# Shaping a minibinder against a nucleoside diphosphate kinase

Target, a nucleoside diphosphate kinase from Bacillota: MEEKTLVIIKPDGVKRHLVGRIISRFEDRQLTIDKMRFGCLTKEMAQAHYAHLADKPFFQDIVDYMTSGPVVFIVLKGENAIEMVRKMIGTTNALEANPGTIRGDFATNKSQNIIHASDCLAAADVEIKRFFNEASLTSVKQ

Starting minibinder, 92 residues: SNILKKVLMSKERAEYVRELLEDFTSITPETRPIYNKLIELLSSGKPVKAYLVYKLANELERKAQFSEKDHELFLEIYRVIDEAVEEYEASQ

A model of the two together, with the target as the first chain:
């Protein structure tokens, strides 16, 4: 069945100039780019995205990291896109991710792992709605 | 790495990691045994070998279908293991 999923190229992926390489992986796998946005997250949108972790001592560190520079949001569309994209990304611990995955080929440490992808269809729907409204991004800061 | 096999996580770090894992939502029949073993290891009330925590966390992650929440909990677990390694290295 055709699915939509959300990918976020994180600030470390953008800073390291990996955007084009990552997009080409998805297009090589015949996933369709449905929407794409480039910009900086507002603190409010990052706090909303991570609200389920608001009681954790590391919450502010995540918000600070994800707002530390520009990101790329991509809505990908394709057959079984949720599972396909999650497999293409590789494991959370990037040092243990298999060669051939985005994290296995490009990530250099455990904690900065380049990319996020939605874990299921329900999450993808929520995330797409959150990040593709006009209030969620600002222009790249100088 | 070989240094990770020499490192102990304090009981305080082990308890913190156990508390993070209590929020883990991606338990399946395949992951249940690994999760239970990891919880048991972290519940001893004593320092634990960082290598064993790392090995079981990676095995759990490799077999789990991540929720967004579980992904961030694992990143924090790996950061805590790295703190233990850094503390060990500083003491050498």

All structures and binding outcomes described here were computed, and none was measured in an experiment.

The site on the target combined loops with parts of helices. Its polar side included T91, T92, N93 and E96, along with the basic residues R86 and K110, while L53, P57, F58 and I62 offered a more hydrophobic surface. The starting binder met this site mainly with helix 4 (Y54, N58 and E61) and helix 5 (contacts from E68 to D82). Its helix 2 reached the target's K56, P57 and F58.

Each trial made one mutation in the binder and was compared with the parent, meaning the best design up to that point.

## The contact face of helix 5

Trial 1, E68N, left predicted binding about the same. E68 had hydrogen-bonded to the target's H49 and rested against H116, but it also lay near the like charge of E127. Asparagine removed that charge and bonded instead to target R86 and the backbone of A117, keeping a backbone hydrogen bond to D119. The gains and losses may have cancelled, and the parent kept E68.

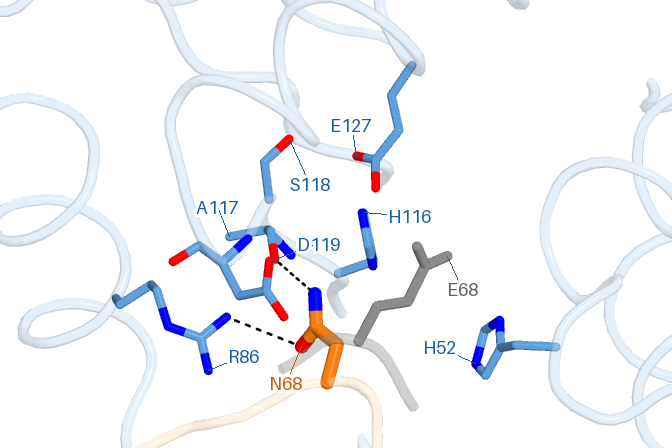
E68N with target residues including R86, H116, A117, D119 and E127; in the close-ups the old side chain is gray, the new one orange and the target's residues blue. Here and below, any dashes link polar atoms that lie close in one sampled model; the text goes by what most predictions agree on, which may be fewer bonds.

Trial 2, Y78L, was predicted to improve binding. Leucine lay against the target's N93 and K110, just as tyrosine had. The new contacts appeared nearby, where binder L73 met target L53 and binder F74 met target T92 and N93. Replacing a bulky ring with a smaller hydrophobic side chain may have let helix 5 settle more closely. This variant became the parent.

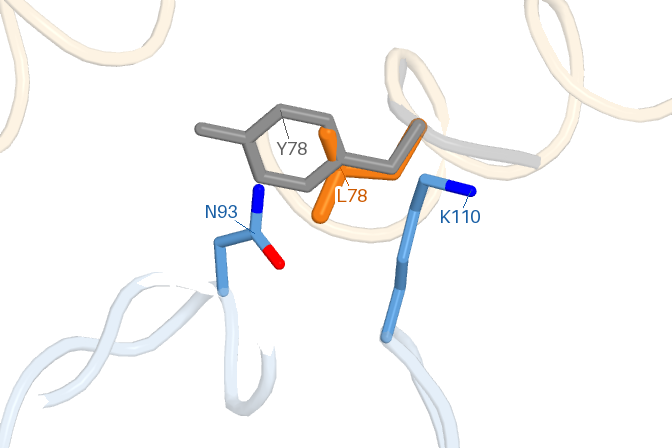
Y78L beside the target's N93 and K110.

In trial 3, F74W made no appreciable difference to computed binding. Both rings covered the target's T92 and N93. Elsewhere, binder R62 gained a salt bridge to target E96 and binder H71 a hydrogen bond to target N113, while binder K69 lost touch with target L53. There seemed to be room for the larger ring but no net benefit from it, so F74 stayed.

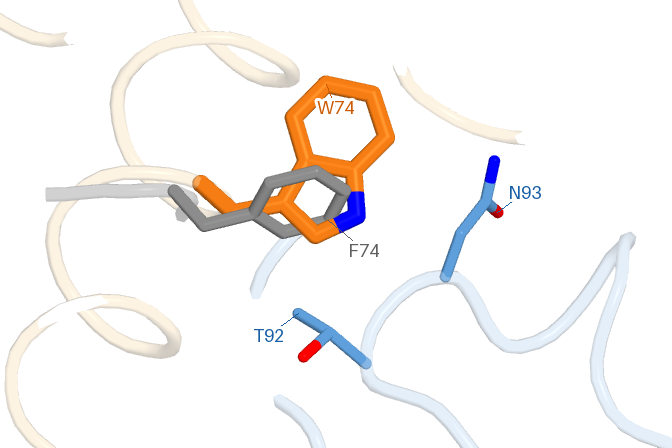
F74W with T92 and N93 of the target.

## Around the target's T91–N93 loop

Trial 4, E61V, gave a large predicted loss. E61 had packed against the target's T91 and T92, with hydrogen bonds to the T92 side chain and to the backbone of T92 and N93. The valine variant could not be placed reliably on the target, so its contacts are unknown. A carboxylate can accept hydrogen bonds from backbone amides and hydroxyls, whereas a valine side chain cannot, which suggests that an anchor had been removed. The mutation was dropped.

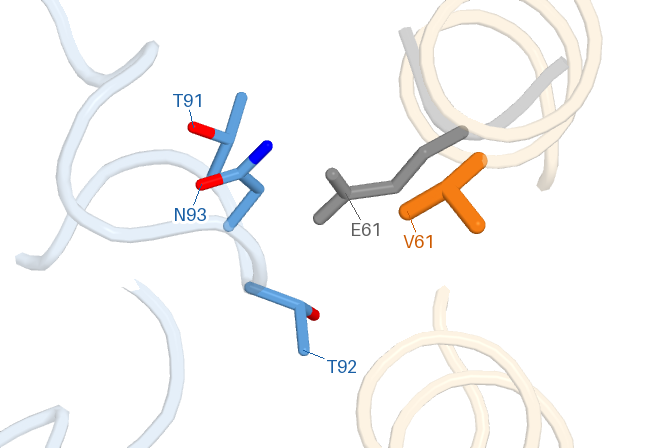
E61V laid onto the parent's pose, with target T91, T92 and N93.

In trial 5, E61D made predicted binding stronger. Aspartate, one methylene shorter, preserved the packing and hydrogen bonds that glutamate had made with the target's T91–N93 loop. Binder H71 also gained a hydrogen bond to target N113, although that bond had brought no net gain in trial 3. A plausible reading is that the shorter side chain held the same carboxylate in place with less flexibility to give up. D61 joined L78 in the parent.

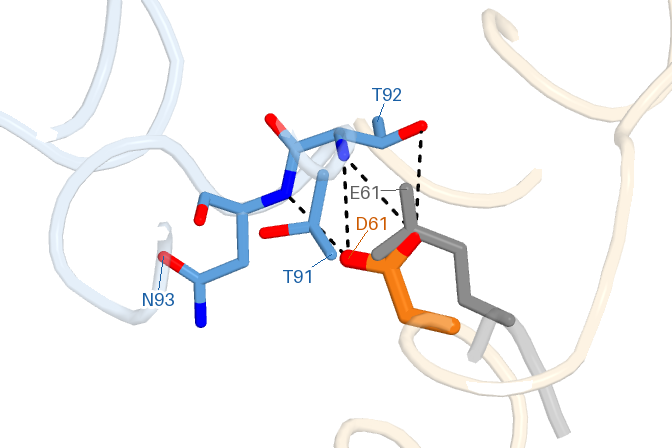
E61D at the target's T91, T92 and N93.

Trial 6 restored tyrosine with L78Y, and computed binding went down sharply. Either residue contacted the target's N93 and K110, but with tyrosine present, binder F74 no longer reached target T92. This echoed trial 2, now with D61 in place, and supported the idea that a ring at 78 hindered the packing of its neighbours. L78 was retained.

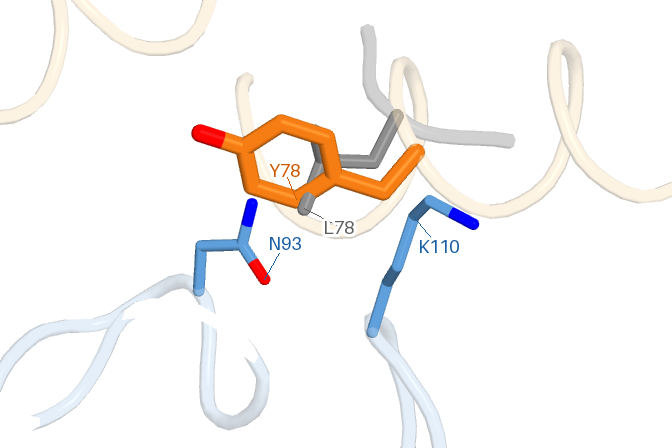
L78Y with target residues N93 and K110.

Trial 7, N58K, was predicted to impair binding. N58 had hydrogen-bonded to the target's N93 and leaned on E96. Lysine stayed against E96 and formed a salt bridge with it, but the bond to N93 disappeared, as did the contact between binder Y54 and target K110. An ion pair at the end of a flexible side chain was apparently poor compensation for those losses. The parent kept N58.

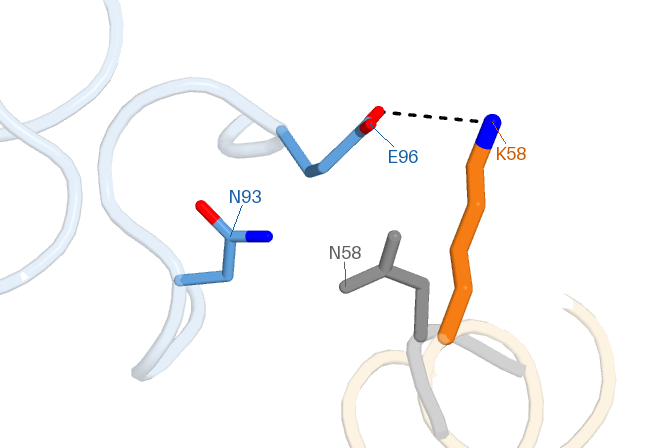
N58K near N93 and E96 of the target.

## Helix 5 and the target's R103 and K110

Trial 8, H71E, produced a predicted gain. Histidine had hydrogen-bonded to the target's T92 and N113. Glutamate gave up those bonds, remained against T92 and formed a salt bridge with target R103. Binder E68 also shifted, adding packing with target H49 and trading a hydrogen bond to H116 for one to Y50, while binder L73 lost contact with target F58. Pairing a carboxylate with arginine probably outweighed what was lost. E71 was carried forward with D61 and L78.

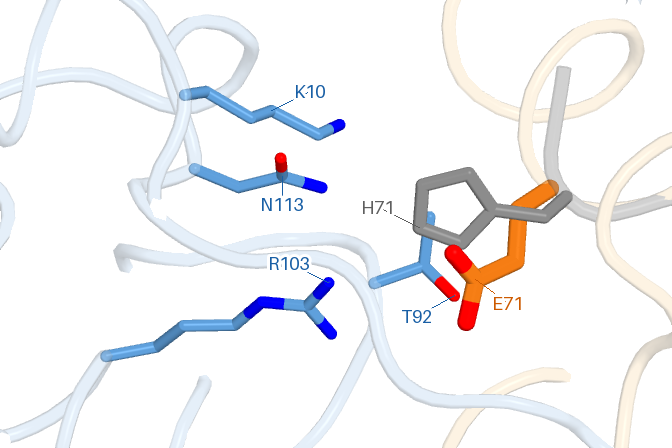
H71E among the target's K10, T92, R103 and N113.

In trial 9, D82A left predicted binding much weaker. D82 had formed a salt bridge with the target's K110. Without it, the binder was modelled in a different pose, with A82 against target A123. The ion pair may therefore have helped to fix where helix 5 lay, and the new alanine contact is best read as a result of the move. D82 stayed.

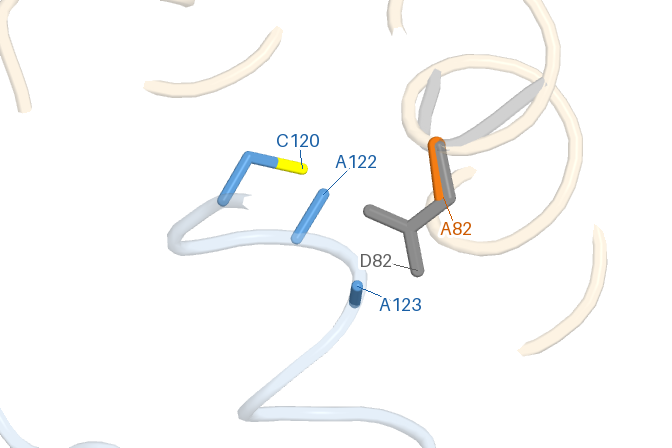
D82A with the parent laid onto the variant's pose, showing target C120, A122 and A123.

Trial 10, L78M, was roughly neutral for predicted binding. In this parent, leucine touched the target's N93. Methionine touched K110 instead, and binder N58 added packing against target N93. Taken with the tyrosine results, this suggested that position 78 could accept either a branched or a flexible hydrophobic chain more readily than that ring. The parent was unchanged.

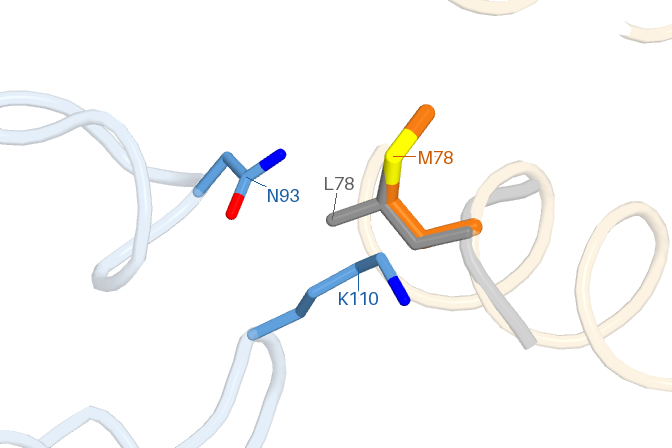
L78M next to target N93 and K110.

With E72A in trial 11, computed binding held about level. Glutamate had packed against the target's Y50, L53 and I62, whereas alanine only grazed L53, F58 and I62. The lost packing seems to have been worth little, perhaps because holding a charge against a largely hydrophobic patch carries its own cost. E72 was kept.

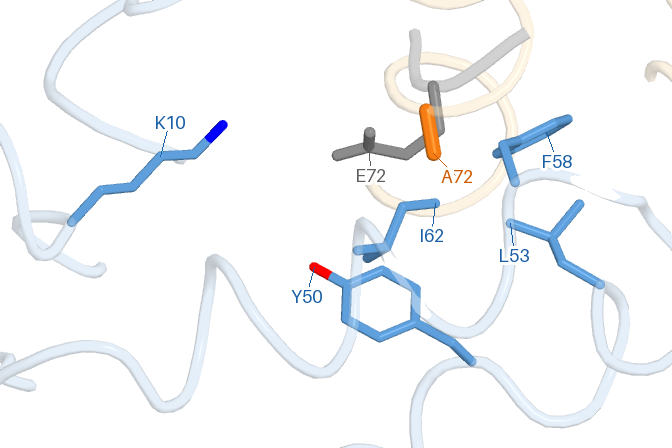
E72A with the target's K10, Y50, L53, F58 and I62.

Trial 12, L75Y, resulted in a predicted loss. Leucine had sat against the target's T92 and S111. Tyrosine kept those contacts, extended to N113, and hydrogen-bonded to both N113 and the T92 backbone. The contacts alone do not explain the result, although binder Y54 did lose its packing with target K110. The ring may have cost more to accommodate than its hydrogen bonds returned, and L75 remained.

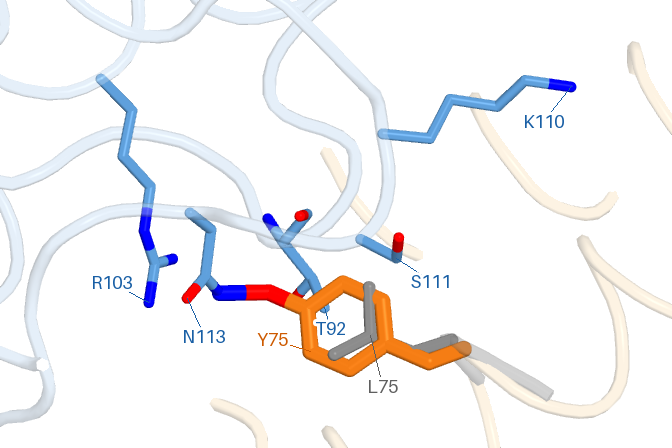
L75Y among target residues T92, R103, K110, S111 and N113.

## Helix 4 and the adjoining loop

Trial 13, Q65E, was predicted to impair binding severely. Q65, in the binder loop between helices 4 and 5, had made only marginal contact with the target's R86, and no dependable pose emerged for the glutamate variant. So slight a contact does not account for the loss, especially as an acid might be expected to suit arginine. Repulsion from target D119 or from the binder's own acids is only a possibility. The parent kept Q65.

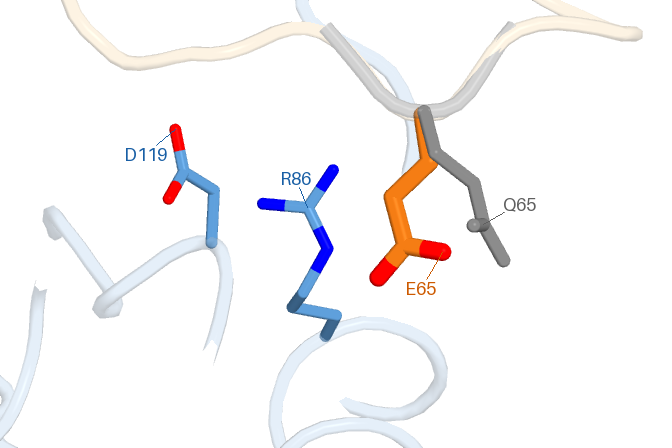
Q65E laid onto the parent's pose, with the target's R86 and D119.

In trial 14, Y54F lowered computed binding. Tyrosine had hydrogen-bonded to the target's N93 and E96 while packing against K110, and phenylalanine kept only the packing. Since the two residues differ by just a hydroxyl, this comparison points fairly directly to the value of those hydrogen bonds. Y54 was retained.

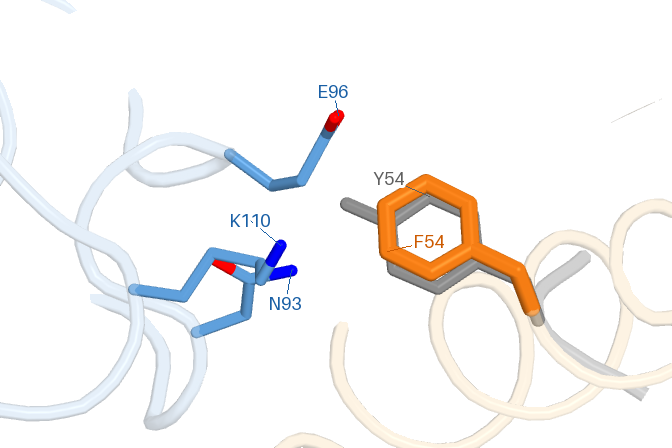
Y54F beside target N93, E96 and K110.

Trial 15, Q65K, left predicted binding essentially unchanged. Like glutamine, lysine merely brushed the target's R86, and binder E71 gained a salt bridge to that arginine with no net benefit. Glutamine itself thus appeared dispensable, which suggests that the trouble in trial 13 came from the negative charge. The mutation was not carried forward.

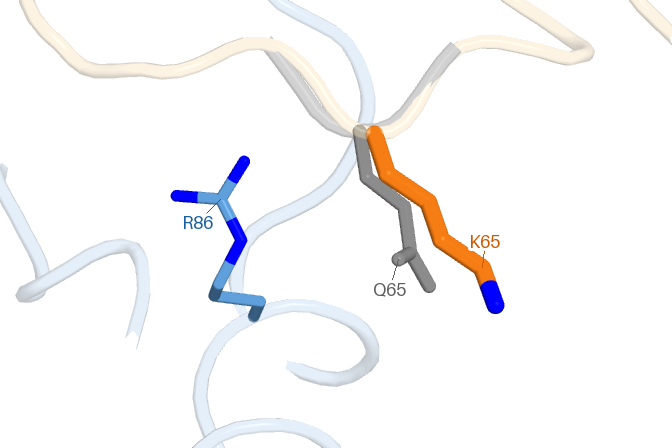
Q65K with R86 of the target.

Trial 16, R62N, brought neither a predicted gain nor a predicted loss. Arginine and asparagine both lay at the edge of contact with the target's T91, and the variant added a backbone hydrogen bond between binder Q65 and target R86. Position 62 seemed peripheral to the interface, and the parent kept R62.

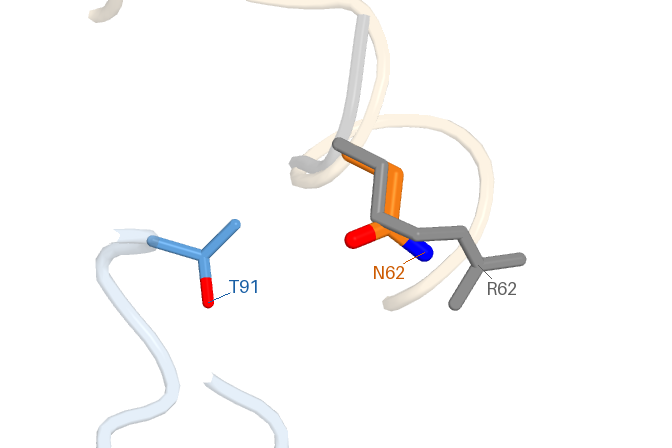
R62N near the target's T91.

## The interface as a whole

The best design was the parent established in trial 8: SNILKKVLMSKERAEYVRELLEDFTSITPETRPIYNKLIELLSSGKPVKAYLVYKLANELDRKAQFSEKDEELFLEILRVIDEAVEEYEASQ

It differed from the start by E61D, H71E and Y78L. Its predicted binding was much stronger than that of the starting design, and its interface was modelled with confidence.

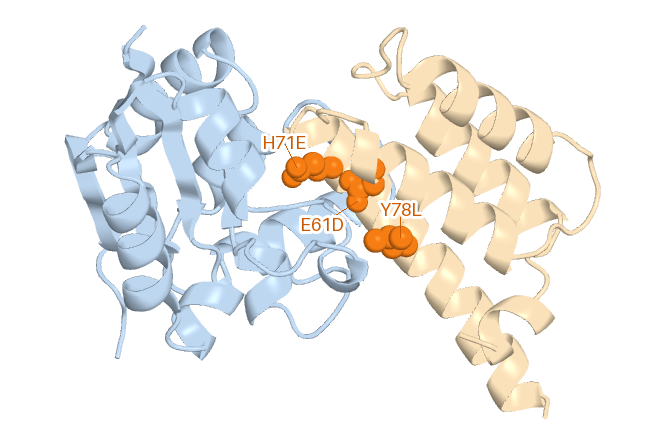
The whole final complex, with the target pale blue, the binder pale orange and the side chains changed by E61D, H71E and Y78L as orange spheres.

Against this target, the predictions favor a binder with well-placed acids. At binder position 61 they favor a carboxylate, preferably aspartate, to grip the target's T91–N93 loop. They also favor glutamate at 71, facing target R103, and aspartate at 82, facing target K110. Neutral hydrogen bonds support these acids, with binder Y54 reaching target N93 and E96, and binder N58 reaching N93.

For packing, the predictions favor moderately sized hydrophobic side chains on helix 5: leucine at 75, and leucine or methionine at 78. Binder position 74 accepted either phenylalanine or tryptophan, and positions 62, 68 and 72 each tolerated the one substitution tried.

The changes to avoid, according to the predictions, are removing the acid at binder position 61 or 82, removing the hydroxyl at 54, and placing tyrosine at 75 or 78, lysine at 58 or glutamate at 65. A new hydrogen bond or salt bridge did not reliably strengthen predicted binding, so each should be weighed against the contacts it displaces.